# Interface changes in a minibinder against a Mycolicibacterium hodleri protein

The target was the AMP-binding enzyme C-terminal domain-containing protein from Mycolicibacterium hodleri.

Target sequence: MSPAEVENALLTCDGVAEVAVVGVPDPKTGERSIAFVTASGPTAPTLADITSHLAGIGMAKPKWPEELRVVDAFPRTASGKVQKYQLRDTLQSRD

Starting binder sequence: SMSAEEIVQAAFDALYPRPPEDREAAKREQKRRMKEEMRGFPVAERVRAFGEFKRRFDAAERAAQ

Here is the predicted structure of the unmutated complex.
Amino acid sequence: MSPAEVENALLTCDGVAEVAVVGVPDPKTGERSIAFVTASGPTAPTLADITSHLAGIGMAKPKWPEELRVVDAFPRTASGKVQKYQLRDTLQSRD
Amino acid sequence: SMSAEEIVQAAFDALYPRPPEDREAAKREQKRRMKEEMRGFPVAERVRAFGEFKRRFDAAERAAQ
Repeated sequence: MSPAEVENALLTCDGVAEVAVVGVPDPKTGERSIAFVTASGPTAPTLADITSHLAGIGMAKPKWPEELRVVDAFPRTASGKVQKYQLRDTLQSRD
Repeated sequence: SMSAEEIVQAAFDALYPRPPEDREAAKREQKRRMKEEMRGFPVAERVRAFGEFKRRFDAAERAAQ
């Protein structure tokens, strides 16, 4: 799975301002992908919104993120790079 | 009116007057502007434009190391 390909596609989705796609281990399939987004307006996108968008542009289903997390801001280094490991760590705290 | 290629070039050109420590924030700003400027474009063209912008940014960052 190419996170950049999915990320670039999701930037064209209404309601999405920024996007980071991360892969996480999955006991069933080995790995699954999760899209983290910030909203560009008052209404946050849903998983159905983004998967419908990806379907509409012809992206193959195996490339689609399995989950969506809408966040206020991404964790960043001092230079401004998104720290995807911190996004992944938020998934570990779910019960 | 500007083509997608011209929009990408303008966005890329806006990054390098900025100090290196500001470039990630500038990249975010330019992606927001690109999204607005290309709102009427075919979606495939918009996806390609974001990909080209990322490729140019990544290449320039490697060259600056």

All structures were predicted by computer, and all outcomes were calculated from their interfaces rather than measured.

## Binder helices 2 and 3 around target L11, T12 and E18

Round 1 changed the binder by R28L and R46W, and predicted affinity was compromised relative to the starting design. R28 had formed a salt bridge with target E18, beside target R76, while R46 had hydrogen-bonded to the backbone of target T12. The variant could not be placed reliably. Leucine cannot pair with a charge and tryptophan lacks arginine's flexible reach, so either change may have been responsible.

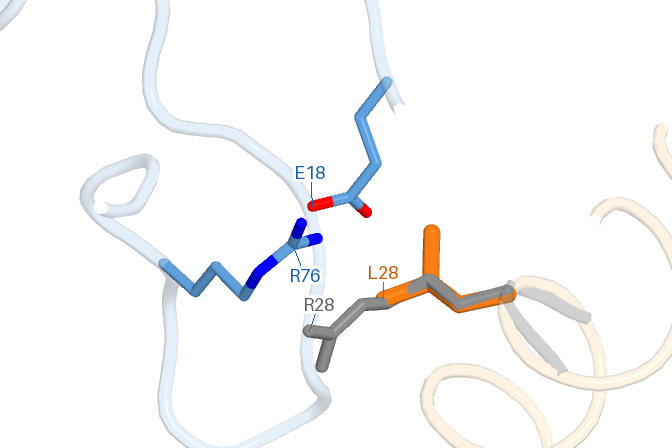
R28L overlaid on the earlier pose near target E18 and R76, with the old side chain gray, the new one orange and target residues blue. Each close-up shows one of several predicted models, with close polar atoms joined by dashes; the text goes by what most predictions agree on, which may be fewer bonds.

Round 2 combined K35F, R46L and F50W, and modelled binding moved downward from the running best, still the starting design. K35 had hydrogen-bonded to the backbone of target L11 and V16, and F50 had rested against target N8, L11 and T12. No dependable binding mode emerged. The new side chains at 35 and 46 could not donate hydrogen bonds, and tryptophan may have been too large at 50.

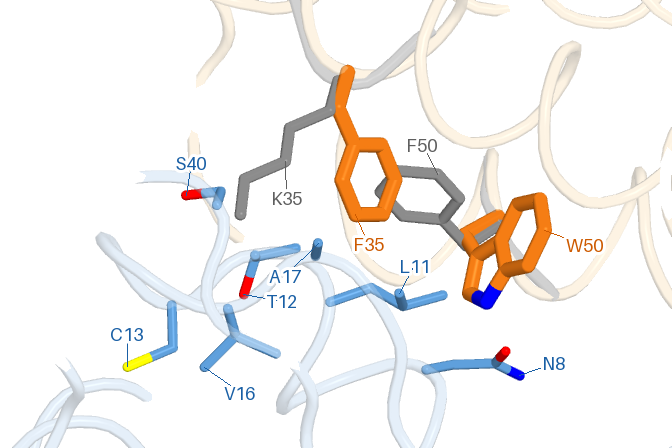
K35F and F50W overlaid on the earlier pose near target N8, L11, T12 and V16.

Applied to the running best in round 3, K31L and F50P were predicted to disfavor binding. K31 had only grazed target L11, and the new contacts were uncertain. Proline removed the aromatic ring at 50 and may have distorted helix 3, although its effect was not separated from that of the leucine.

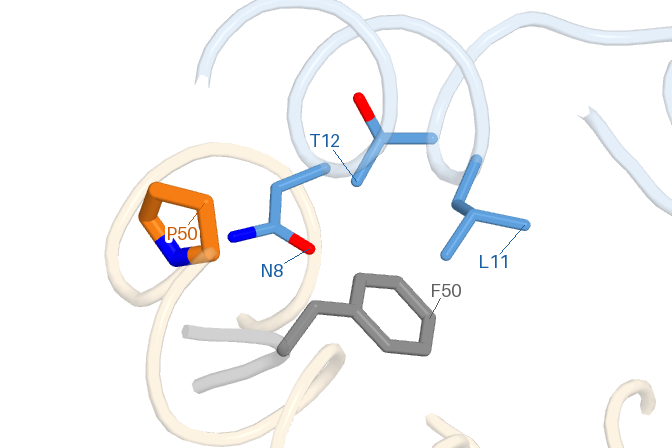
F50P with target N8, L11 and T12.

## The target helix from A4 to T12 and nearby loops

Round 4 introduced V47L, K54R and A59E, a combination expected to come out ahead of the running best if tested. R54 kept the lysine's contact with target A4 and added a salt bridge to target E7 and a hydrogen bond to target N8, plausibly because arginine's broad charged tip can engage several partners. L47 retained target A9 and T12 and exchanged target N8 for the hydrophobic I57. Position 59 had no stable contact before or after, while binder A25 gained a backbone-to-backbone hydrogen bond with target S79. All three changes were carried forward, their separate contributions unknown.

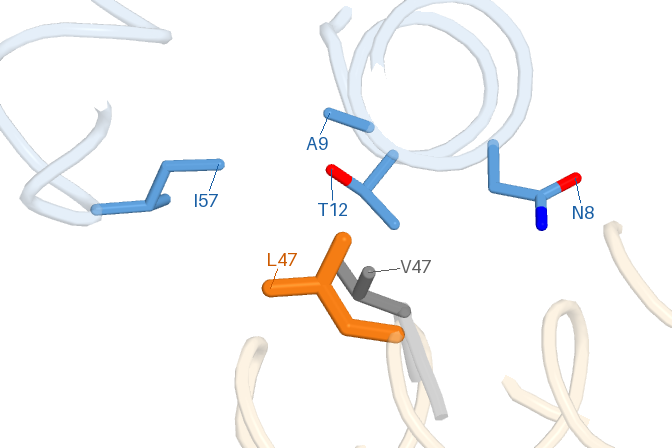
V47L with target N8, A9, T12 and I57.

In round 5, E21S and R46I were flagged for a large predicted affinity loss. E21 had merely brushed target S79, whereas R46 had both lain against target T12 and bonded to its backbone. The variant's placement was unresolved. Isoleucine's side chain cannot supply that bond, a possible cause consistent with the earlier replacements of R46.

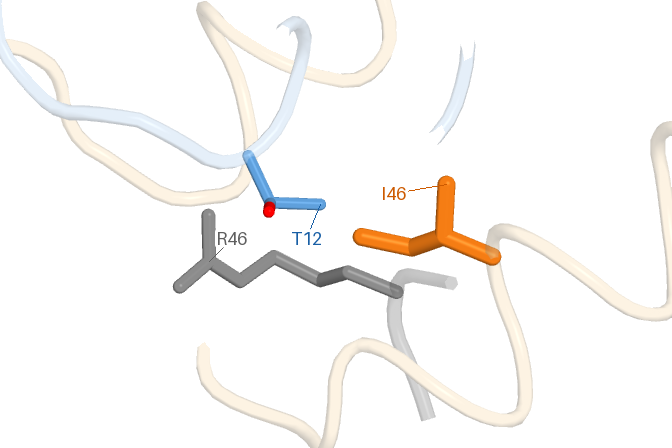
R46I overlaid on the earlier pose near target T12.

For E24Q, V43G and F50Y in round 6, the computed binding outcome was a large loss against the running best. E24 had contacted target G80 and K81, and V43 target I57, but no reliable complex showed what replaced these contacts. Glycine removed a hydrophobic side chain and may have loosened helix 3, while tyrosine's hydroxyl may have fitted poorly near target L11 and T12.

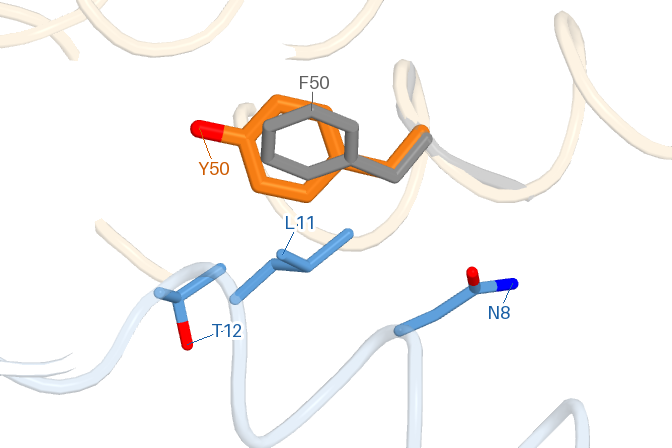
F50Y overlaid on the earlier pose near target N8, L11 and T12.

Round 7 paired K35M with R54Q, and predicted affinity was severely compromised. The new contacts could not be established. Methionine resembles lysine in length but lacks the amine that bonded to the target backbone, and glutamine cannot keep the salt bridge to target E7. Either deficit could have mattered.

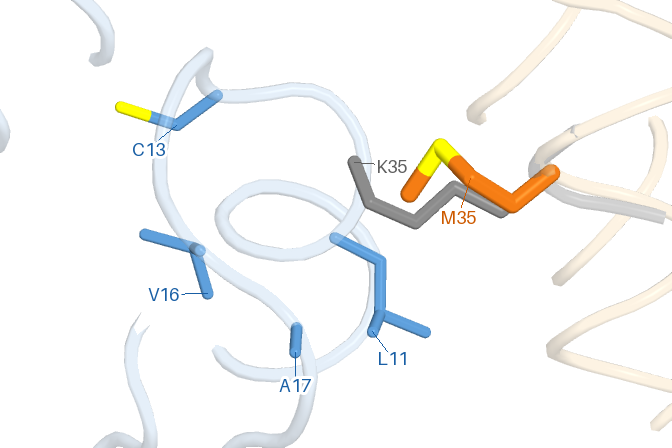
K35M overlaid on the earlier pose near target L11, V16 and A17.

## Target L11 and the interface rim

After D22Q and K31M in round 8, modelled binding moved upward from the running best. M31 settled against target L11, which lysine had scarcely reached, suggesting that an uncharged, flexible chain suited this hydrophobic spot. Position 22 made no lasting contact in either form. Elsewhere, binder E24, K35 and V43 gained contact with target S79, A17 and T12, respectively, while binder A25 lost its hydrogen bond and L47 lost target T12 and I57. Both changes were kept.

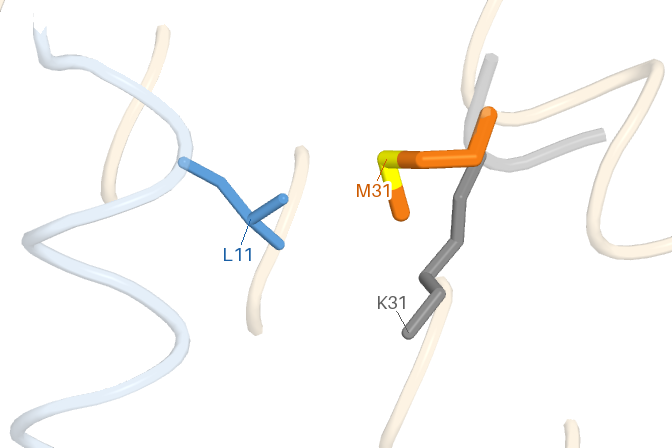
K31M with target L11.

Applied to this running best in round 9, R28I and M31F were predicted to disfavor binding strongly. The variant found no convincing position on the target. Isoleucine gave up the charge that paired with target E18, and a rigid ring may have fitted target L11 less easily than methionine had.

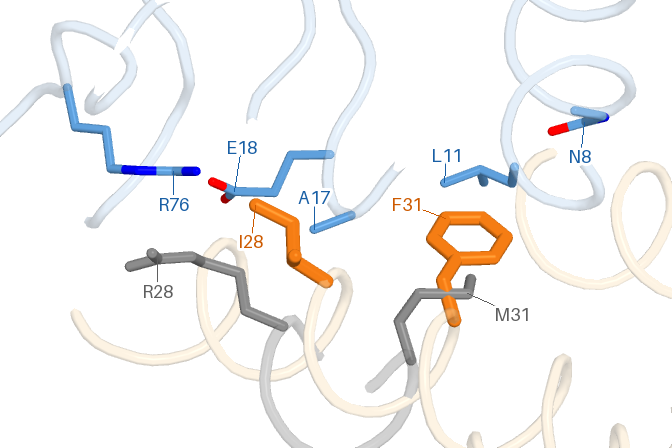
R28I and M31F with target L11, E18 and R76.

Round 10 made E37Q and A44P, which were expected to finish ahead of the running best in a test. Neither position touched the target consistently before or after, although binder V43 shifted from target I57 to H53. The contacts did not clearly explain the gain. Both changes were carried forward.

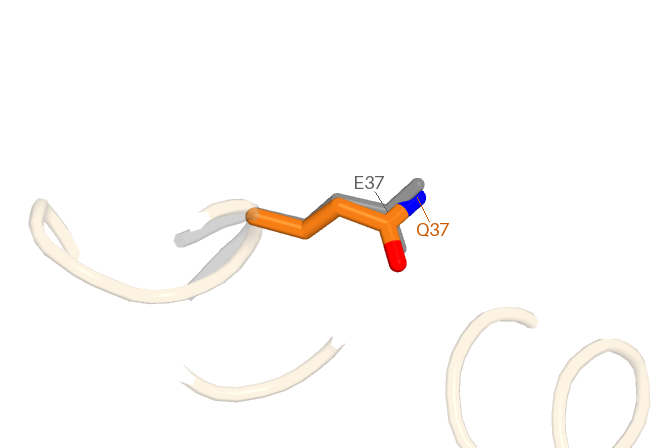
E37Q, with no target residue close enough to be drawn.

## The target's E7 to E18 stretch and R76 to K81 loop

Round 11 brought K35Y, V43S and R54N, flagged for a steep predicted drop in affinity. No trustworthy arrangement was obtained. Asparagine is neutral and was probably too short to reproduce R54's links to target E7 and N8. Tyrosine also removed the amine at 35, and serine offered less nonpolar surface to target H53.

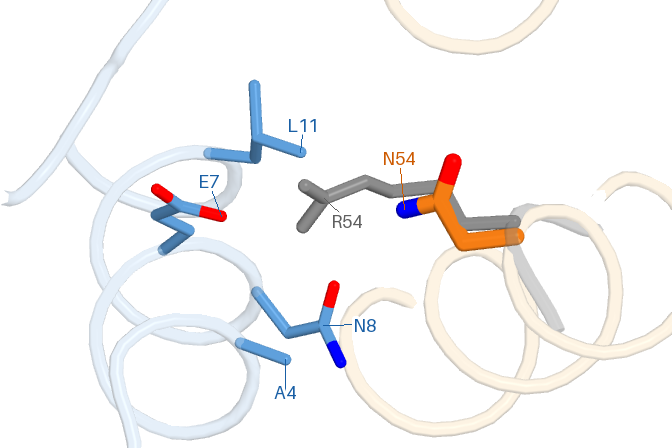
R54N overlaid on the earlier pose near target A4, E7 and N8.

For E24P and K35R in round 12, the computed outcome was a heavy loss of binding against the running best. E24 had lain along target S79, G80 and K81, and the variant's contacts were undetermined. Proline may have disturbed helix 2, or arginine, though still positive, may have been too bulky for lysine's site by target L11 and V16.

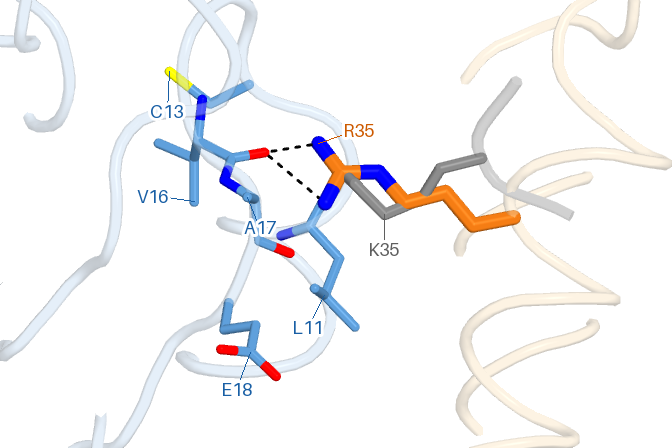
K35R with target L11, V16, A17 and E18.

With R28A and K35E in round 13, predicted affinity was greatly compromised. The binder could not be positioned with confidence. Alanine removed the partner of target E18, and glutamate would probably be repelled by the backbone oxygens that had accepted hydrogen bonds from K35.

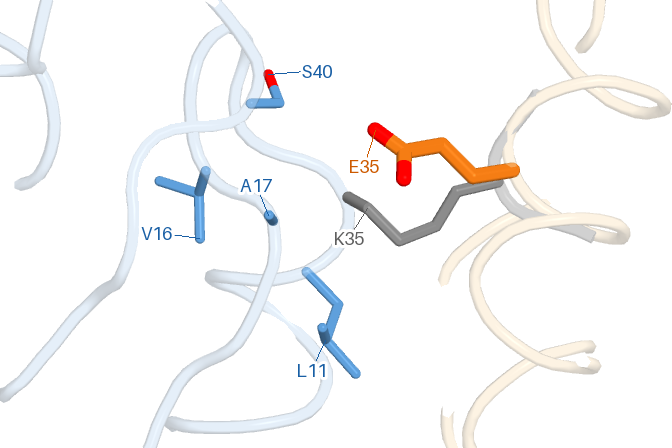
K35E overlaid on the earlier pose near target L11, V16 and A17.

After E21I and F50M in round 14, modelled binding moved sharply downward, and the bound geometry was unclear. E21 had been marginal at target S79, whereas F50 had covered target L11 and T12. Loss of the flat ring seemed the likelier cause, although the earlier variant that altered E21 had also fared badly.

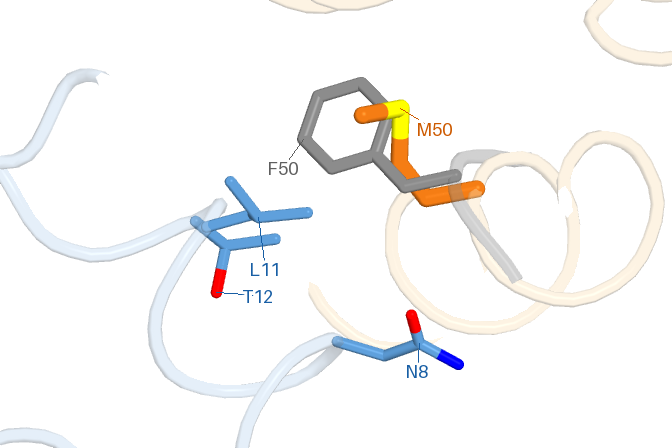
F50M with target N8, L11 and T12.

Applied to the running best in round 15, R28W, F50A and R54T were predicted to disfavor binding markedly. No credible complex resulted. The changes removed the charges that paired with target E18 and E7 and most of the side chain facing target L11 and T12, so several losses may have added up.

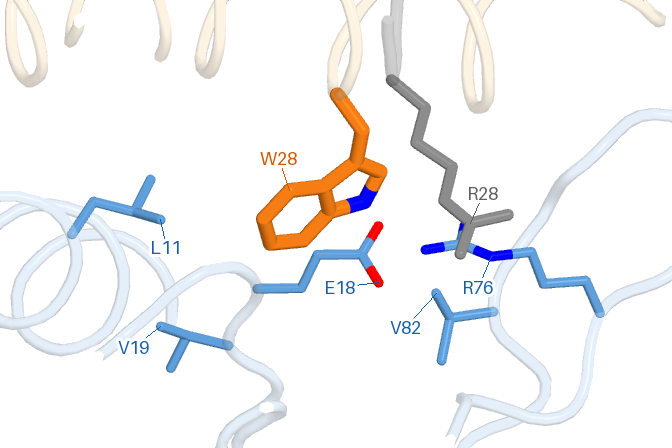
R28W with target L11, E18, V19, R76 and V82.

Round 16 combined E24D, R28D and K35L, expected to fall far behind the running best if tested. Placement again remained uncertain. Aspartate shortened the reach from 24 toward the target loop, and at 28 it probably repelled target E18, whatever it gained near target R76. Leucine could not replace K35's hydrogen bonds.

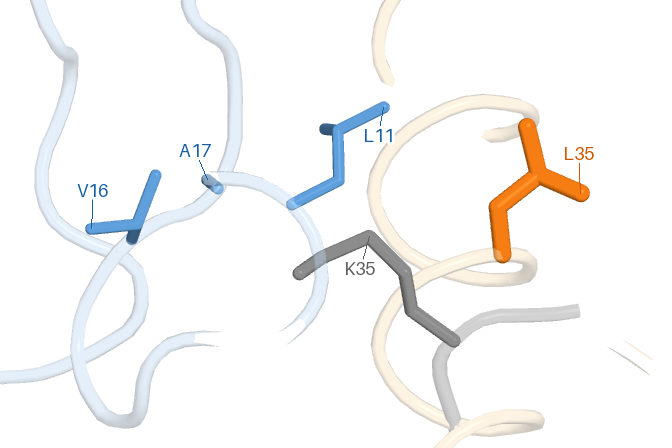
K35L overlaid on the earlier pose near target L11, V16 and A17.

## The whole interface

The best design overall came from round 10 and carried D22Q, K31M, E37Q, A44P, V47L, K54R and A59E. Its interface was modelled with confidence, and its predicted binding was far better than that of the start.

Final binder sequence: SMSAEEIVQAAFDALYPRPPEQREAAKREQMRRMKEQMRGFPVPERLRAFGEFRRRFDEAERAAQ

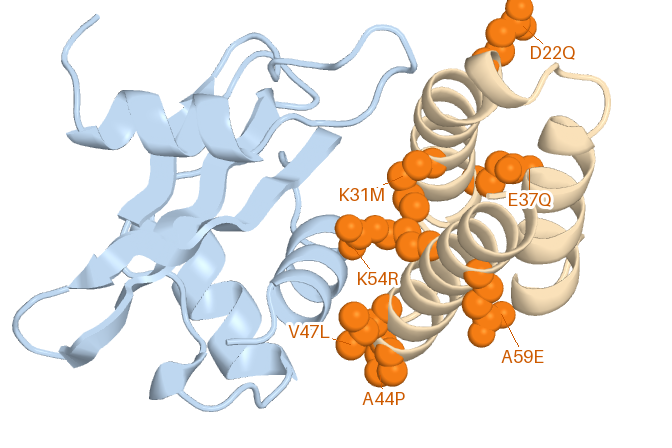
The final complex, with the target pale blue, the binder pale orange and side chains that differ from the start as orange spheres.

The predictions favored long, positive side chains at the binder's polar contacts: R28 for target E18, R54 for target E7 and N8, K35 for the backbone of target L11 and V16, and R46 for that of target T12. They also favored nonpolar packing, with flexible M31 on target L11, aromatic F50 on target L11 and T12, L47 on target N8 and A9, and V43 on target H53. Binder E24 lay along the target's S79 to K81 loop.

Every variant that replaced binder E24, R28, K35, V43, R46 or F50, or made position 54 neutral, was predicted to bind worse, although no change was tested alone. The predictions therefore argued against trading charged hydrogen-bond donors for hydrophobic or acidic residues, altering the ring at 50, or putting proline or glycine at helical positions that touch the target.